Q: What chemical problem does this site pose?

A: The target, an XRE family transcriptional regulator from Hymenobacter, presents an exposed strand with greasy side chains beside a cluster of arginines. A binder has to accommodate backbone hydrogen-bonding groups, nonpolar surface and positive charge together. All structures and binding effects here are computed, not measured.

Q: The target sequence is: MTVSYADTLLYAQGRLKMLGNGELKPFCEAHQLTYTNVVNLKNGKLKRDEPRLVQRVLASLGIPAQLLRFPLTGKTTWFVLPDAQALASFQTQLTFLTAPKL

The starting 76-residue minibinder is: GKIEIDADLEKLKEVLKEFKEEIIKLLEENGSVLLEFEDLMENGNYILIEYHIILLEDGKIRVIEKVSEKEIKDSQ

Predicted starting complex, target first:
């Protein structure tokens, strides 16, 4: 079951925004993430696609996902979720995280 | 040696099913498609799994699987 890079980025951003300002740095330290990169990801300040950073953030949020690429013909990156239940949960949470009042 | 897992074959089947139209288009245009999967291991290393899908002259499909492990810089 696959999800787009764009949807996954929105998901990660939404989840990171729910942590609160004082909680992001401890989160990064606990999961061995580079704080400044995660801040840039959260705030939409990344200068290029960073699928491995997004993958690591997902894993830190409890969502193990594979990267899928078509390297010879395109720049589209997808994430492969472990099963249909994970996909359904992801889609439900994404809808909540991107709802107009959030 | 390399170890090939049946779980990887099942995953390839799901991707082929989801991306069927795109894969067929690429095979017809280019004669081949490369699919790359990257698994993040708990130790911080990546497993890279490559599928080279090749359209042969007789219209048959050849699939070549290649598995390798990539090291991440600071996963001490």
């Amino acid at each position: 079951m696959t999800v787009s890079y764009a949807d996954t980025l929105l998901y990660a951003q939404g989840r990171l925004k729910m942590l609160g300002n004082g909680e992001l740095k401890p989160f990064c330290e606990a999961h061995q993430l580079t704080y400044t990169n995660v801040v840039n990801l959260k705030n939409g300040k990344l200068k290029r696609d960073e699928p491995r950073l997004v993958q690591r953030v997902l894993a830190s949020l409890g969502i193990p996902a594979q990267l899928l690429r078509f390297p010879l013909t395109g720049k589209t990156t997808w994430f492969v979720l472990p099963d249909a239940q994970a996909l359904a949960s992801f889609q439900t949470q994404l809808t909540f995280l991107t709802a107009p009042k959030l | 040696g390399k170890i090939e897992i049946d779980a990887d074959l099942e995953k390839l089947k799901e991707v082929l099913k989801e991306f069927k139209e795109e894969i067929i288009k690429l095979l017809e245009e280019n004669g081949s498609v490369l699919l790359e999967f990257e698994d993040l291991m708990e130790n911080g290393n990546y497993i890279l799994i490559e599928y080279h899908i090749i359209l042969l002259e007789d219209g048959k499909i050849r699939v070549i699987e290649k598995v390798s492990e990539k090291e991440i810089k600071d996963s001490q």

True or false: F19V+L34F+L35F makes it a weaker binder.

A: False; predicted binding barely shifts, and the start remains the baseline. In the binder's helix, Val19 gives up phenylalanine's packing against target Leu68, Phe70 and Trp78. On its first strand, Phe34 keeps the same partners, while Phe35 reaches target Leu68, perhaps compensating.

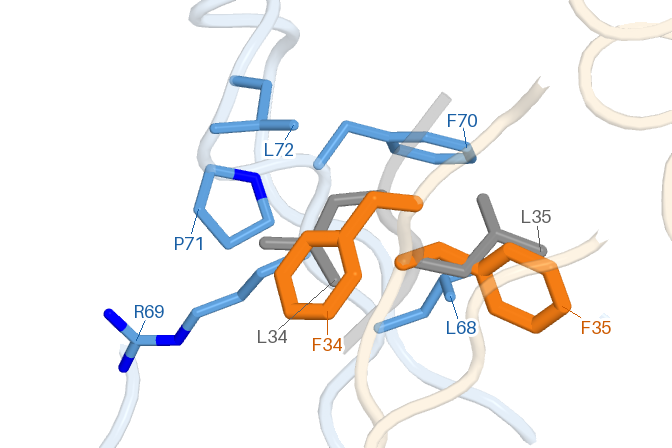
L34F and L35F beside target Leu68 to Leu72, with old side chains gray, new ones orange and target residues blue. The close-ups each come from a single predicted structure, whose polar contacts are dashed; the text counts only contacts that most of the models share.

Q: Does S32Q+K70E strengthen the binder's hold?

A: Yes, predicted binding strengthens, and this becomes the baseline. Neither original residue has a steady contact. Now binder Gln32 rests against target Leu72, and Glu70, on the third strand, forms a salt bridge with target Arg52. Reversing the charge plausibly suits the arginines, though either replacement could contribute.

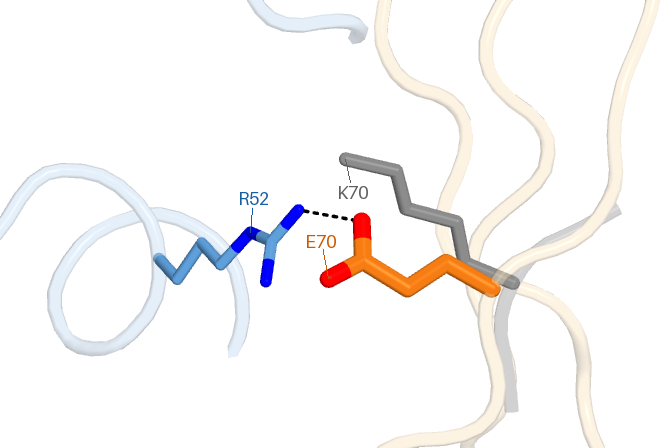
K70E with target Arg52.

Q: Imagine the baseline with L26N+E70W. How would its affinity compare?

A: Predicted affinity is comparable, so the baseline stays. Binder Asn26 touches target Thr73, as leucine does. Trp70 only grazes target Arg52, but binder Lys11 gains a hydrogen bond to target Gln66. The lost salt bridge appears dispensable in this combination.

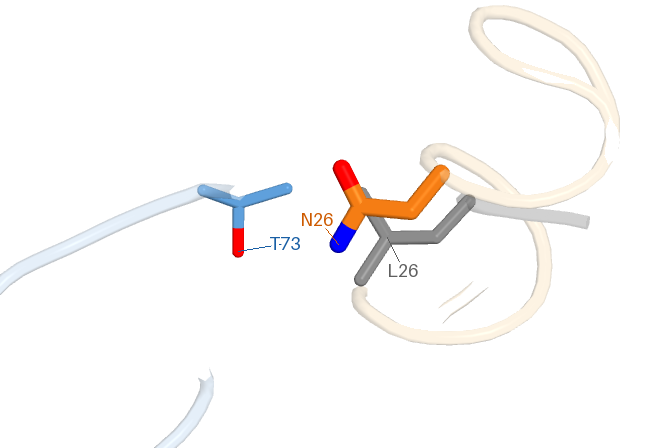
L26N with target Thr73.

Q: True or false: L35I+D39S+Q76Y weakens binding.

A: False; it is predicted to bind more strongly and becomes the baseline. Binder Ile35 keeps target Phe70 but loses Leu68, and Ser39 preserves the hydrogen bond to target Gln66. At the binder's tail, glutamine offers only hydrogen bonds, whereas Tyr76 lies against target Arg52, Leu53 and Arg56 and pairs backbones with Thr34. Binder Gly44 and Tyr46 also gain hydrogen bonds to that Arg56. An aromatic ring suits leucine and flat arginine groups, making Tyr76 a likely, though unisolated, contributor.

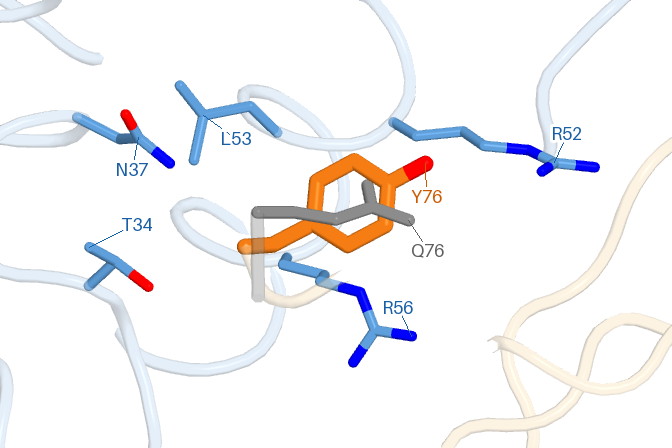
Q76Y with target Thr34, Asn37, Arg52, Leu53 and Arg56.

Q: Does L26R+E36V+S39D tighten the hold?

A: No, modelled binding stays roughly level, and the baseline stands. Binder Val36 retains backbone pairing with target Arg69 but cannot make glutamate's salt bridge. New hydrogen bonds from binder Arg26 to target Thr73 and the Phe70 backbone may offset that. Binder Asp39 still bonds to target Gln66.

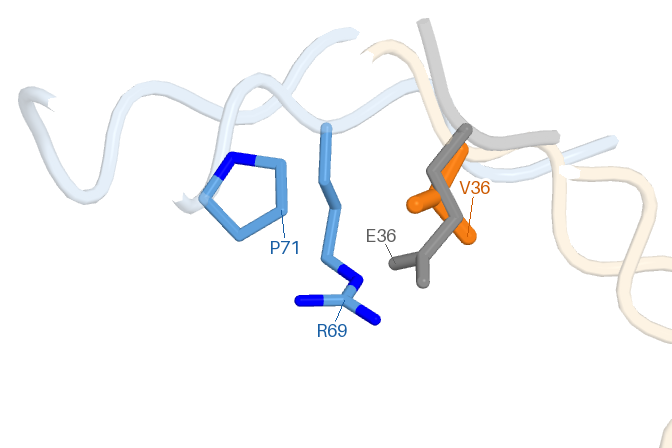
E36V with target Arg69 and Pro71.

Q: How would a variant carrying V15I+E36I+Y76Q compare?

A: Its predicted affinity is lower, so it is set aside. The binder's helix loses its position 15 contact with target Leu68, Ile36 forfeits the salt bridge to target Arg69, and Gln76 gives up tyrosine's packing on the target's helix. Any of these losses could matter.

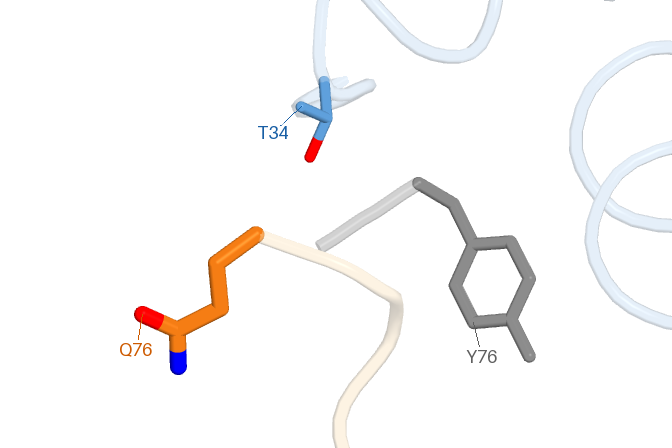
Y76Q near target Thr34, with the old binder laid onto the new pose.

Q: True or false: F37M+L40A makes a weaker binder.

A: True, by prediction; the baseline holds. On the binder's first strand, Phe37 packs against target Leu68 and Leu40 against target Arg56. Flexible methionine and small alanine merely brush the surface, suggesting that this stretch benefits from firm nonpolar bulk.

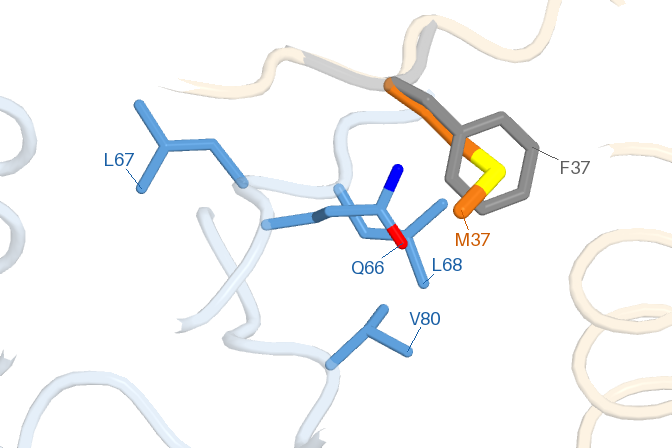
F37M with target Gln66, Leu67, Leu68 and Val80.

Q: Does L40I+G44K+I72N strengthen binding?

A: No, predicted binding is far weaker, and the variant is dropped. Binder Ile40 still meets target Arg56, and Asn72 gains a hydrogen bond to target Gln32. However, Lys44 loses glycine's backbone bond to Arg56 and brings positive charge toward the target's arginines, a possible cause. Binder Val15, Gln32 and Leu34 also lose packing.

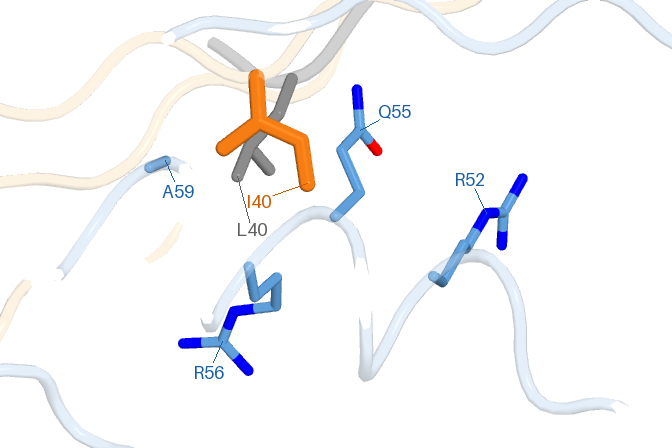
L40I with target Arg52, Gln55, Arg56 and Ala59.

Q: Imagine adding just D8R+E36I. What happens to affinity?

A: It is predicted to be much lower, and the baseline stays. The variant has no reliable placement on the target, so its contacts cannot explain the drop. In the baseline, binder Asp8 grazes target Gln66 and Glu36 pairs with target Arg69. Removing both acids and adding an arginine may be unfavorable against this positive site.

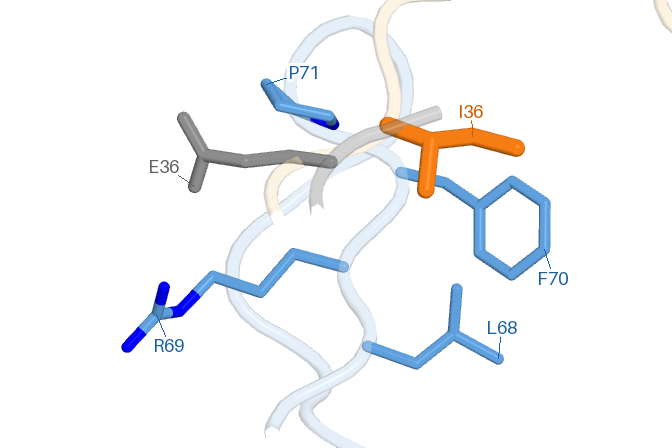
E36I beside target Leu68 to Pro71, with the variant laid onto the earlier design's pose.

Q: True or false: L34F+S39P+Y46L weakens the binder.

A: True; computed binding is far weaker, leaving the baseline in place. The docking is again uncertain, so explanations are tentative. Proline at binder position 39 could distort the pairing strand, and Leu46 cannot make tyrosine's hydrogen bond to target Arg56. Binder Phe34, at the position facing target Pro71 and Leu72, is tolerated in the first variant.

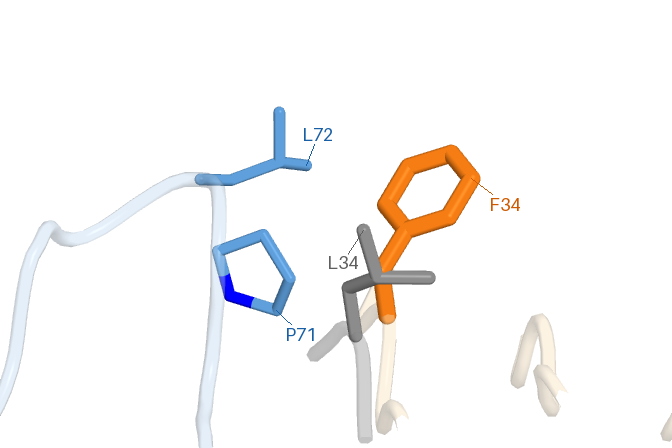
L34F with target Pro71 and Leu72.

Q: Does F19M+Y76V improve the hold?

A: No, predicted binding weakens, and neither replacement is kept. Binder Met19 retains target Phe70 and Trp78 but loses Thr2 and Leu68. Val76 keeps backbone pairing with target Thr34 yet no longer covers Arg52 or Leu53, and binder Gly44 and Tyr46 lose their bonds to target Arg56. Both smaller side chains seem to leave surface uncovered.

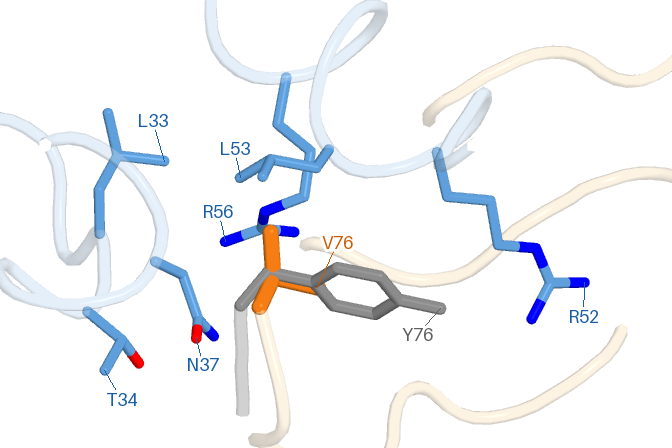
Y76V with target Thr34, Arg52, Leu53 and Arg56.

Q: Picture the baseline with H52L+I72D. How does it compare?

A: Predicted affinity is higher, making this the new baseline. In a binder loop, Ile72 scarcely reaches the target's arginines, whereas Asp72 forms a salt bridge with target Arg52. That charge pairing is the visible gain. Binder position 52 has no steady target contact before or after, so any effect there is probably indirect.

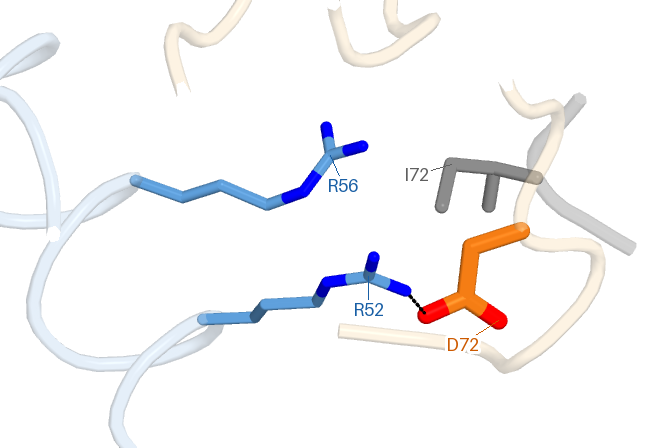
I72D with target Arg52 and Arg56.

Q: True or false: F19H+S39D gives weaker binding.

A: True, as modelled, so the baseline stands. Binder His19 gains a hydrogen bond to target Thr2 and keeps Phe70 and Trp78, but loses Leu68. Binder Asp39 maintains the bond to target Gln66. A polar ring may suit this greasy patch less well than phenylalanine.

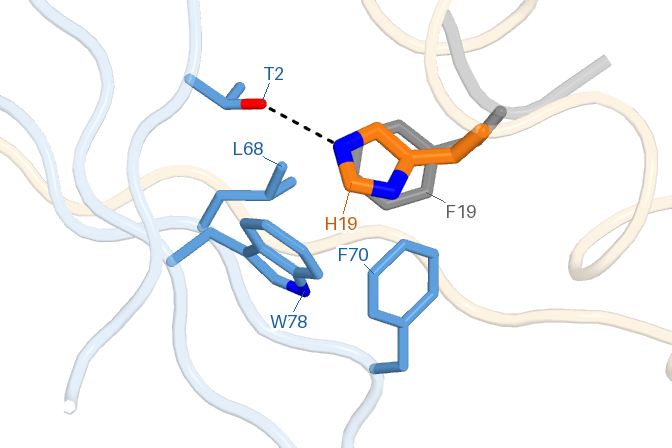
F19H with target Thr2, Leu68, Phe70 and Trp78.

Q: Does E36V+S39D strengthen the interaction?

A: No, predicted binding is much weaker, and the baseline stays. The binder docks differently: Val36 pairs with the backbone of target Phe79 and Leu81 instead of Arg69, and position 39 loses target Gln66. The same replacements are tolerated alongside L26R on an earlier baseline, so glutamate's salt bridge may help fix the strand's position without always being essential.

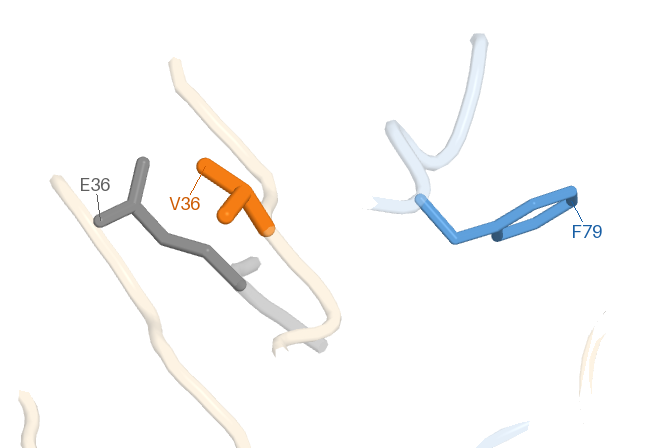
E36V near target Phe79, with the old binder laid onto the new pose.

Q: Suppose the only differences are F37H+Y76G. How does affinity compare?

A: It is predicted to be far lower, so the variant is set aside. Binder His37 trades packing against target Leu68 and Val80 for contact with Gln66, while Gly76 loses all of tyrosine's steady contacts. The salt bridge from binder Asp72 to target Arg52 also disappears. Losing aromatic packing in two places probably outweighs the new hydrogen bond to Gln66.

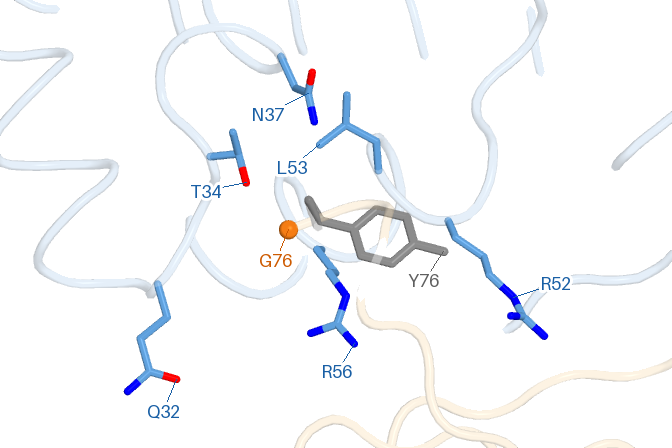
F37H's companion replacement, Y76G, with target Thr34, Arg52, Leu53 and Arg56.

Q: True or false: F19H+L26R+S39D weakens binding.

A: True, in the prediction; the baseline is unchanged. Binder His19 keeps target Leu68, Phe70 and Trp78 this time, Arg26 rests on target Thr73, and Asp39 bonds to target Gln66. The contacts do not explain the decline, though placing polar histidine against nonpolar residues may carry a cost.

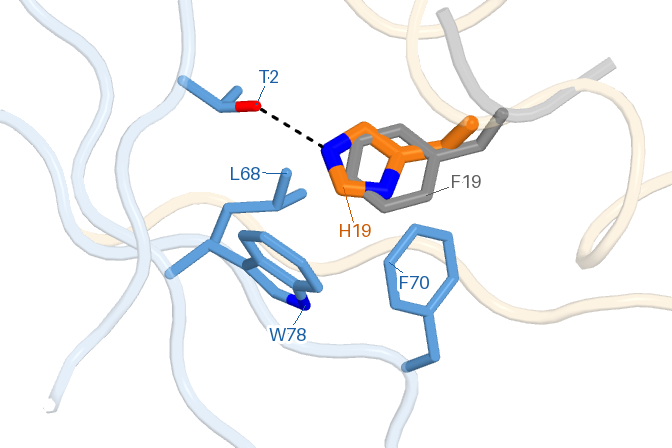
F19H with target Thr2, Leu68, Phe70 and Trp78.

Q: Which design is best overall?

A: The one carrying S32Q+L35I+D39S+H52L+K70E+I72D+Q76Y, with a confidently modelled interface and far stronger predicted binding than the start. Its sequence is: GKIEIDADLEKLKEVLKEFKEEIIKLLEENGQVLIEFESLMENGNYILIEYLIILLEDGKIRVIEKVSEEEDKDSY

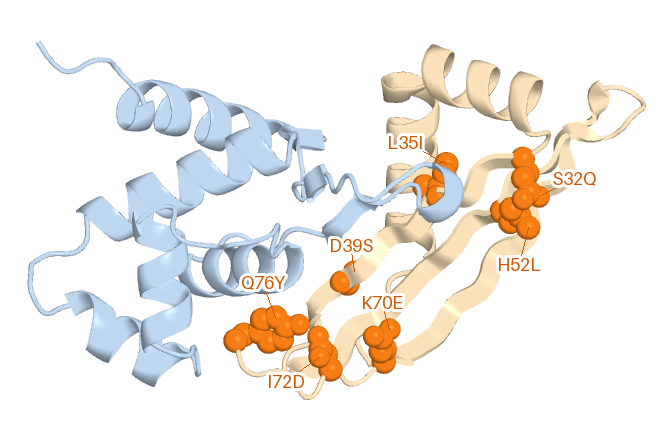
The whole final complex, with the target pale blue, the binder pale orange and side chains that differ from the start as orange spheres.

Q: What does this target want from a binder?

A: The predictions favor a strand whose Glu36 and Glu38 pair backbones with target Arg69 and Leu67 while forming salt bridges to Arg69 and Arg52. Around it, they favor nonpolar binder residues: Phe19, Ile35 and Phe37 over the target's Leu68, Phe70, Trp78 and Val80 patch, Leu34 against its Pro71, and Leu40 against its Arg56.

Near the target's Arg52 and Arg56, they favor acids at binder positions 70 and 72, especially 72, with Gly44, Tyr46 and the broad ring of Tyr76. Binder position 26 appears tolerant.

They generally disfavor shrinking the aromatic contacts or making them polar, adding positive charge near the arginines, and putting proline in the pairing strand. Because replacements come in groups, these preferences are inferences from combinations.